# Fitting a minibinder to bacterial adenylylsulfate kinase

Water-repelling side chains and charged ones ask different things of a binder, and this site on bacterial adenylylsulfate kinase had both. A largely nonpolar helical patch needed a snug cover, while its mostly acidic rim needed polar partners or access to water. All structures and outcomes here were computed, and none was tested by experiment.

Target sequence: MLLILGGLPGSGKTTIAKALARRLAAAHIRIDSIEQALLHSGETEKVETAGYAIAWAVAADCLRAGATVIADSVNPIALTRDAWRAVAADTGRRALEIEVVCSDPAEHRRRVETRTADIPGHVQPVWAEVVGREYEPWTSADLVIDTASTTIDAAVNEIVARLQD

Starting binder: MSEEEREELEKAFEELKDYAEEKDKKEELTEEDDEKIRELSEKYREAREKAGVEAMSFEEMKLLLLVMKLLRRARKQRAQ

This is the structural model for those sequences.
């Protein structure tokens, strides 16, 4: 099973992903972690799209082995969302697309401005960068979780319930 | 998928691939380059949706990486 998470920075996406990964004993594949590891390695000055190539390959291996995978990235455009669905299809696994939003702008801004990085060296975006980011409507999402009105535990429970059809 | 849908998909793939590979040779993309890449990408996505295809070959995934790279270059240029 591939769980495709997406949402703007500060939406609560990674918090949900971490809790969900623990609940399901799933592989948590986080684009930000891969990109920071590439930069820290000193093998490259530019990551560009290498993080996606690595993530897709690792996710496919995990899915073929029978693991549940959580793909954790912003997923701002249809192209990245299509790519993750292709990973599931190529491995003969189901995909569930989950968009995470925070519909309260003041709370969203507060989260962006007060959170700390959990990946060493990762620079968090400022509010202007978050609101100015290209982000296409996600009409193919199977589930939309609004963290302005839903707790992390409730969101995880809803996602787990959806996995059982 | 029908033979017509397959042919349309292959044509859309090749058009996007040829254009993206040509523009990858450039350090800077014009506004017209960005618009055309986005147009061809959407045509490709529409062809896939019409054909009901979710799977992607190695070559298709490689093309997506190239397209994403070009879109990032164009966005960076506009921010400056």
């Amino acid at each position: 099973m591939l769980l495709i998470l997406g949402g703007l920075p500060g939406s609560g996406k990674t918090t949900i992903a971490k809790a969900l990964a623990r609940r399901l004993a799933a592989a948590h594949i986080r684009i930000d972690s891969i990109e920071q590891a590439l930069l820290h390695s000193g093998e490259t000055e530019k990551v560009e799209t290498a993080g996606y190539a690595i993530a897709w390959a690792v996710a496919a291996d995990c899915l073929r082995a029978g693991a549940t995978v959580i793909a954790d990235s912003v997923n701002p455009i249809a192209l990245t969302r299509d790519a993750w669905r292709a990973v599931a299809a190529d491995t003969g696994r189901r995909a569930l697309e989950i968009e995470v939003v925070c519909s309260d702008p003041a709370e969203h801004r507060r989260r962006v401005e007060t959170r700390t990085a959990d990946i060493p060296g990762h620079v968090q975006p400022v509010w202007a960068e978050v609101v100015g980011r290209e982000y296409e409507p996600w009409t193919s999402a199977d589930l939309v979780i609004d963290t302005a009105s839903t707790t992390i535990d409730a969101a995880v429970n809803e996602i787990v319930a959806r996995l059982q059809d | 998928m029908s033979e017509e849908e397959r042919e349309e998909l292959e044509k859309a793939f090749e058009e996007l691939k040829d254009y993206a590979e040509e523009k990858d040779k450039k350090e800077e993309l014009t506004e017209e380059d960005d618009e055309k890449i986005r147009e061809l990408s959407e045509k490709y996505r529409e062809a896939r949706e019409k054909a009901g295809v979710e799977a992607m070959s190695f070559e298709e995934m490689k093309l997506l990486l190239l397209v994403m790279k070009l879109l990032r270059r164009a966005r960076k240029q506009r921010a400056q």

The 80-residue binder met the target with helix 2, helix 3 and the loop between them. Each variant was made from the current lead, the best design so far, which at first was the starting binder. Swaps always refer to binder positions.

## Helix 2, the loop and the W56 patch

The predicted affinity conferred by D34R and Y44F, both in helix 2, trailed far behind that of the current lead. Neither original residue had a steady contact. R34 formed a salt bridge with target E134 and F44 grazed target L79, while binder E54 lost its bridge to target R85. These small shifts did not explain so large a drop.

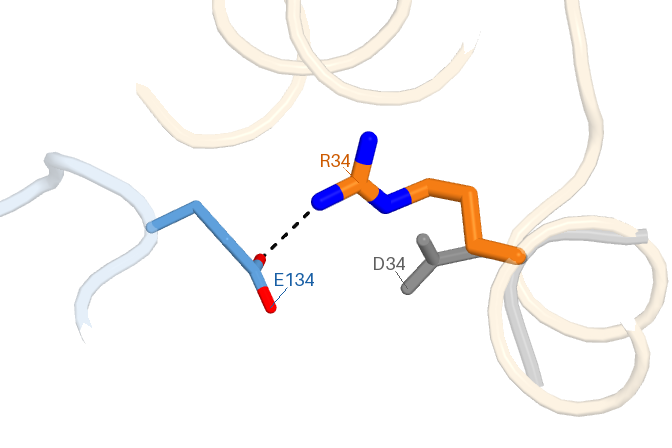
D34R beside target E134, with the old binder laid onto the new pose; in close-ups the old side chain is gray, the new one orange and the target blue. Only one of the repeated predictions is pictured each time, with dashes for its possible hydrogen bonds; the text counts only contacts that most of the models share.

For M61Y with L65F, in helix 3, the computation gave much weaker binding. Y61 still touched target W56 and added hydrogen bonds to D90 and the V87 backbone. F65 kept target A53 and W56 but lost T49. Rigid rings may have fitted this patch less well than the flexible methionine and smaller leucine.

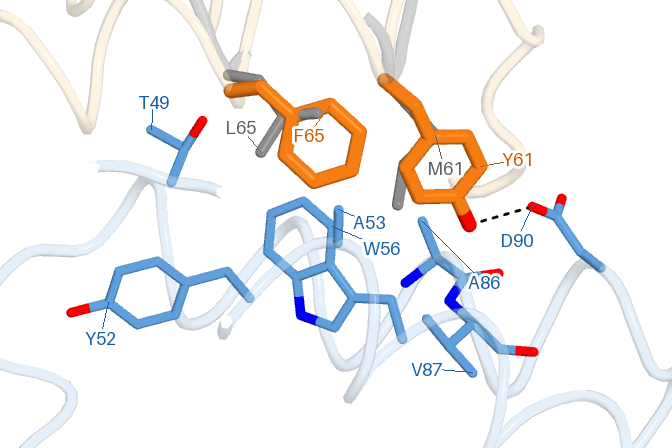
M61Y and L65F with target T49, A53, W56, V87 and D90.

The variant with R38H in helix 2 and A55V in the loop was predicted to bind less strongly than the current lead. Histidine reduced the salt bridge with target E134 to a hydrogen bond. Valine settled against target A89 and D90, but its binder neighbours E54 and M56 lost polar links to target R85 and D90, which may have outweighed the extra contact.

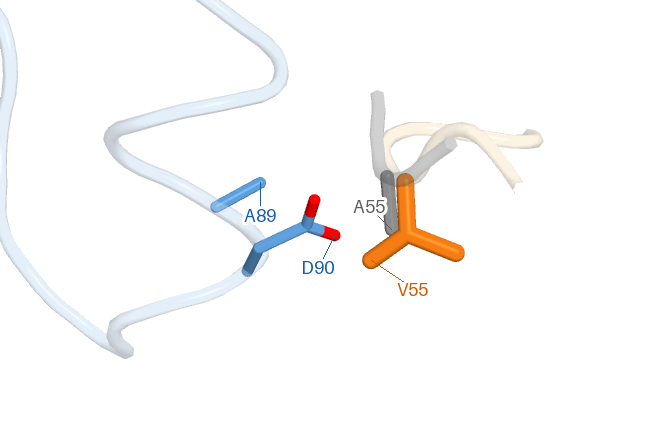
A55V with target A89 and D90.

With E54K, M56V, M61F and R72K, modelled affinity fell far short of the current lead's. The original residues had tied the loop to target D82, R85, A86 and D90, and helix 3 to target W56 and E48. No reliable binding arrangement emerged, so the loss could not be traced to any one swap.

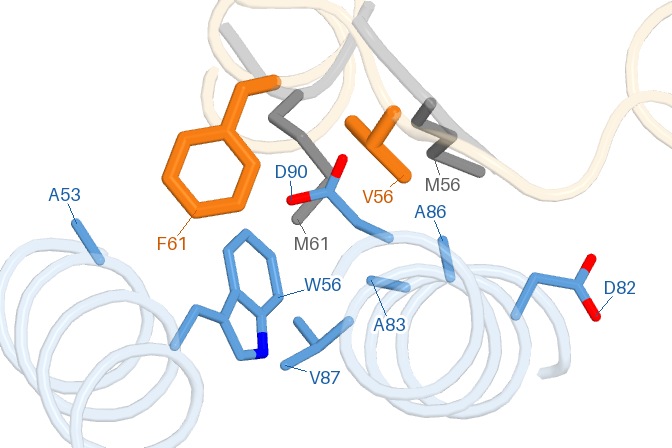
M61F and M56V with target W56, D82, A83 and A86.

## The nonpolar centre and its borders

R45K with M68V gave far weaker computed binding, again without a trustworthy placement of the binder. R45 in helix 2 had lain along target A78 and L79 and paired with D82. M68 in helix 3 had reached target T49, Y52, W56 and T80. Shortening both may have removed too much support.

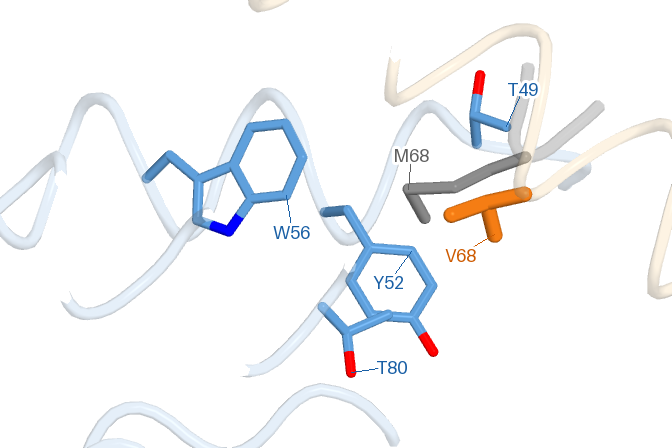
M68V with target T49, Y52, W56 and T80.

In the model, the E54K and L64V variant bound more strongly than the current lead, and it took over that role. K54 gave up the loop's bridge to target R85 and only brushed A86 and A89. In helix 3, L64 had touched just target A83, whereas V64 also met W56, L79 and T80. Binder Y44 now reached target L79, and binder R38 paired with E136, though a few other contacts were lost. The smaller valine may have let the helix seat better, but it was not tested alone.

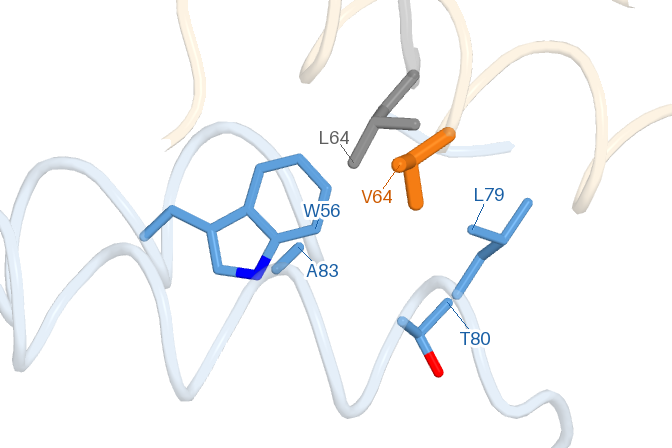
L64V with target W56, L79, T80 and A83.

Predicted affinity with Y44F, V64A, V67F and R72W lay far below the current lead's. F44 kept target L79, and F67 in helix 3 added I77. However, A64 retained only L79 of valine's partners, and W72 lost arginine's hydrogen bond to the target E48 backbone. Alanine was probably too small to fill the centre.

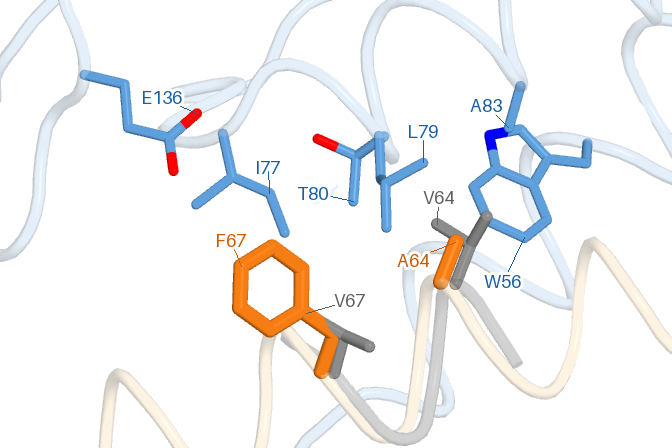
V64A and V67F with target W56, I77, L79, T80 and A83.

R38H with M68L left computed binding essentially unaltered, and neither swap was kept. H38 made a hydrogen bond to target E136 in place of a salt bridge. L68 preserved methionine's contacts with target T49, Y52 and T80 and added I77. Either both swaps were tolerated or their effects cancelled.

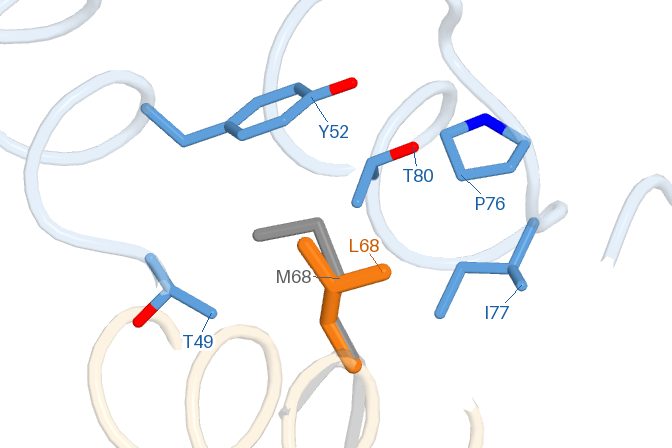
M68L with target T49, Y52, I77 and T80.

## The end of helix 3 and the E134 loop

The variant carrying K54S, L71M, R72Y and R75L was expected to bind less strongly than the current lead. S54 stayed peripheral, and M71 touched target I77 as leucine had. Y72 and L75, toward the end of helix 3, lost hydrogen bonds to the backbones of target E48 and G132, respectively. Exposed backbone carbonyls may have favored long donors such as arginine.

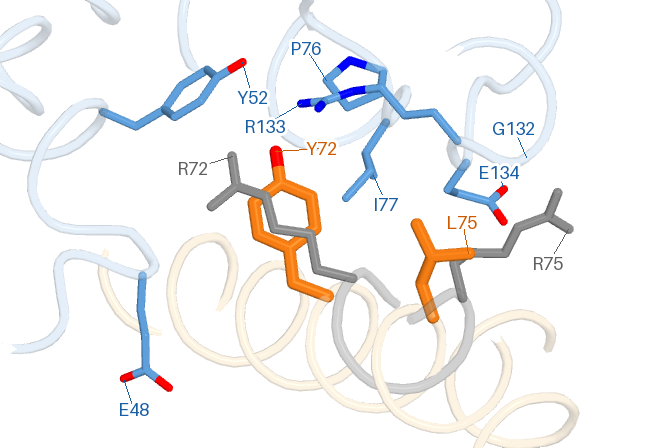
R75L and R72Y with target E48, G132, R133 and E134.

The affinity predicted for Y44A, R45K, R72K and R75L trailed the current lead's by a wide margin. K72 preserved the bond to the target E48 backbone, but L75 again lost G132. In helix 2, A44 no longer reached target L79, and K45 lost both L79 and the D82 bridge. A positive charge alone apparently did not replace R45.

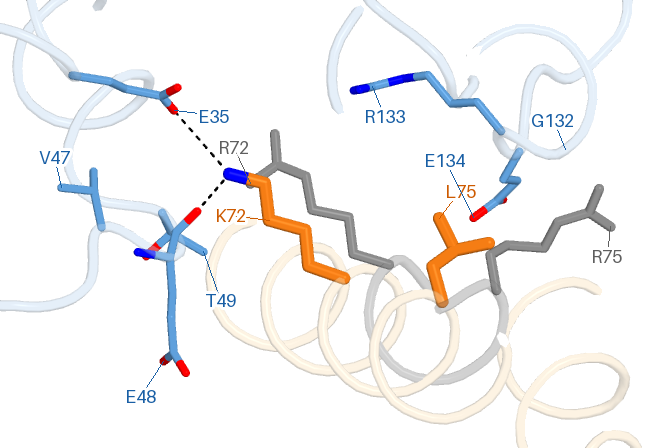
R72K and R75L with target E48, G132, R133 and E134.

For D34R, M68L, R75Q and A79L, the computation gave tighter binding, and this variant became the current lead. R34 bridged to target E134, and L68 again added I77. Q75 traded the G132 backbone bond for one to the E134 backbone, while binder R78 took up G132. The new leucine at binder position 79 touched target E129, where alanine had made no steady contact. D34R and M68L had each appeared earlier without a gain, so the credit belonged to the combination.

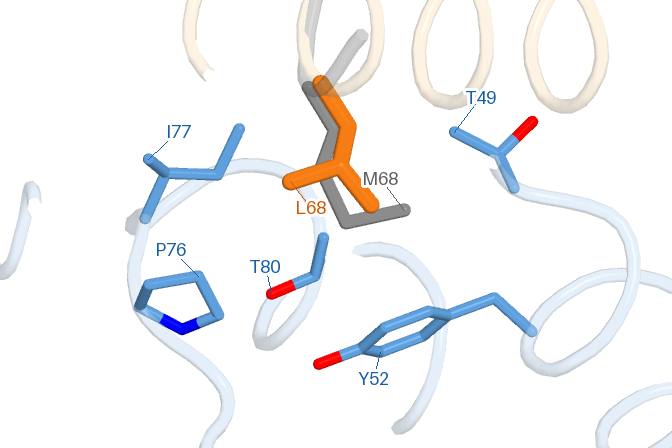
M68L with target T49, Y52, I77 and T80.

## The D82 and E48 flanks

The L16N, R34N, R38K and R45F variant was modelled as binding far less strongly than the current lead. N16 in helix 1 lost a faint contact with target L79. N34 gave up the bridge to target E134, K38 kept E134 but lost E136, and F45 lay against D82 without pairing with its charge. Helix 2 thus lost much of its electrostatic match to the rim, a plausible cause.

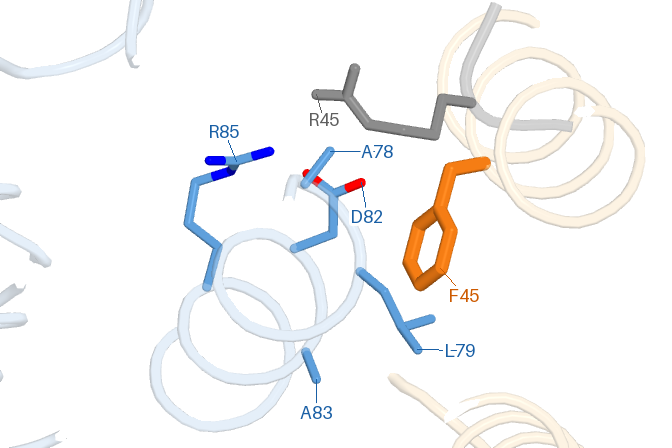
R45F with target A78, L79 and D82.

With L65V, L68F, K69V and L79F, all in helix 3, predicted affinity trailed that of the current lead. V65 lost target A53, F68 exchanged T49 for P76, and V69 gave up the salt bridge to E48. F79 moved from target E129 to A128 and G132. Binder R72 and Q75 also lost their hydrogen bonds to the target backbone, suggesting that the helix had shifted.

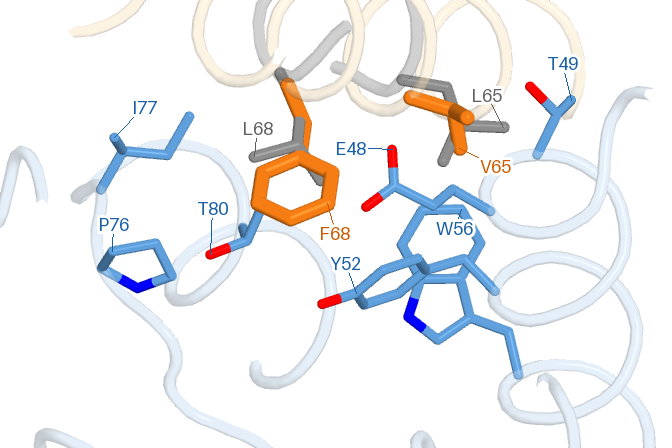
L68F and L65V with target T49, Y52, W56, P76, I77 and T80.

S41L in helix 2 with K54L in the loop gave weaker computed binding. L41 touched target L79 as serine had, and L54 remained as marginal as lysine. Binder Y44 and R45 both lost target L79, so the larger residue at 41 may have crowded them away.

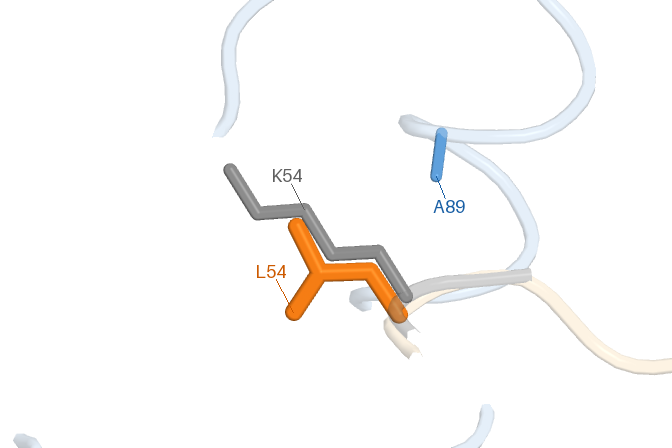
K54L beside target A89.

The R45I, L65Y, K69H and R72L variant was predicted to bind much less strongly than the current lead. I45 kept target A78 and L79 but not the D82 bridge, which passed to binder R48. Y65 had the same partners as leucine. At target E48, H69 offered a hydrogen bond in place of a salt bridge, and L72 lost the backbone bond. Weakening both polar flanks probably contributed.

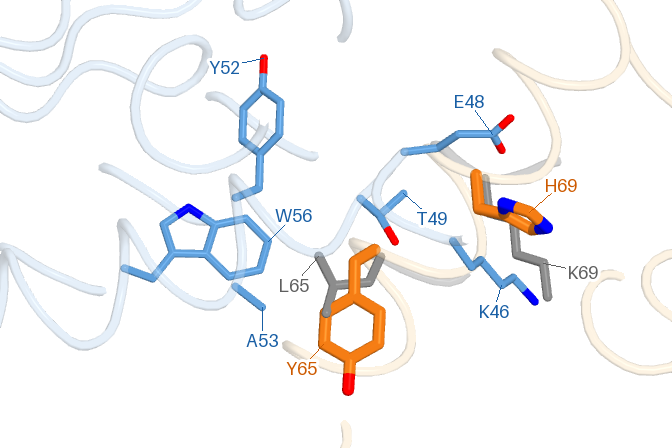
L65Y and K69H with target E48, T49, A53 and W56.

The modelled affinity conferred by R34Q, R45A, V67H and K69A fell below the current lead's. Q34, A45 and A69 lost salt bridges to target E134, D82 and E48, respectively, and H67 touched I77 rather than L79. Binder R48 and R73 stepped in at target D82 and E48, which may have softened the loss.

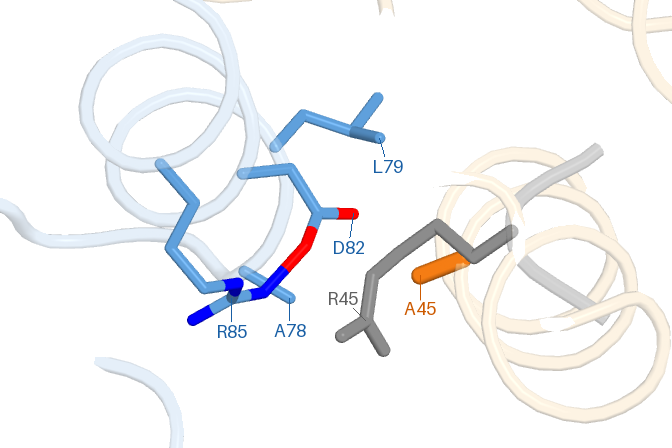
R45A with target A78, L79 and D82.

For L16F, R38T, R45M and L65F, computed binding was far weaker. F16 reached target L79 and F65 added Y52, but binder L68 lost target T49 and I77. T38 gave up the bridges to target E134 and E136, and M45 left D82 to binder R48. The added aromatic contacts apparently did not make up for the losses.

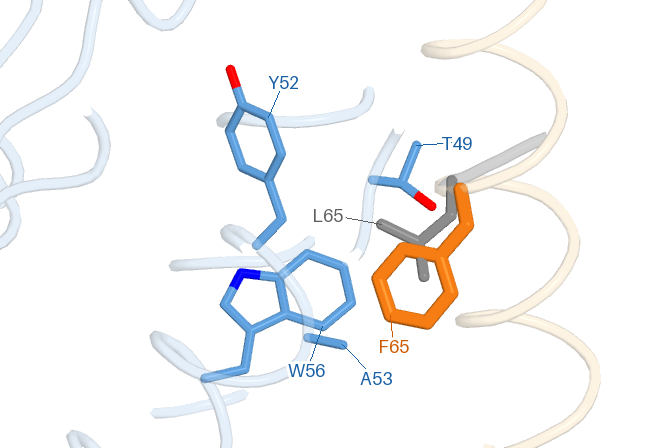
L65F with target T49, Y52, A53 and W56.

## What the site favored

The best design carried E54K and L64V, followed by D34R, M68L, R75Q and A79L. Its modelled interface was confident, and it was predicted to bind more tightly than the starting binder.

Final binder: MSEEEREELEKAFEELKDYAEEKDKKEELTEEDREKIRELSEKYREAREKAGVKAMSFEEMKLVLLVLKLLRRAQKQRLQ

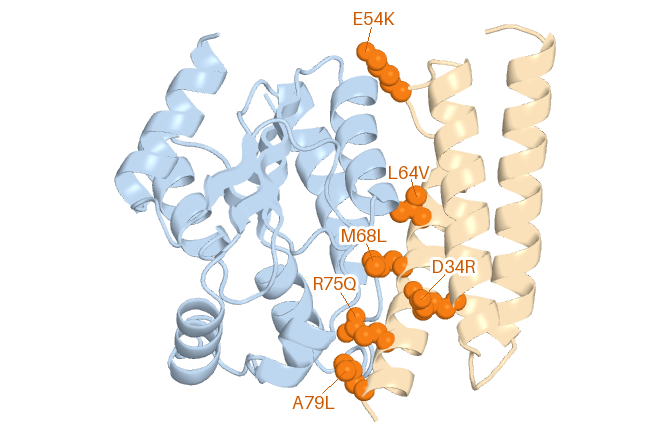
The final complex, with the target pale blue, the binder pale orange and side chains that differ from the start as orange spheres.

Because swaps always came in groups, preferences at single positions remained inferences. At the centre, the predictions favored moderately sized aliphatic side chains: binder M61, V64, L65, V67 and L68 over target T49, Y52, W56, I77, L79, T80 and A83. Binder M56 covered target A83 and A86 from the loop, and S41 and Y44 flanked target L79.

At the rim, they favored long basic side chains: binder R45 for target D82, R34 and R38 for E134 and E136, and K69 and R72 for E48. Binder Q75 and R78 supplied hydrogen bonds to the backbone of the target's G132 to E134 stretch.

The predictions argued against aromatic rings at binder positions 61, 65 and 68, alanine at 64, and leucine at 75. They also argued against replacing Y44, R45 or R72, since every variant that did so lost predicted affinity.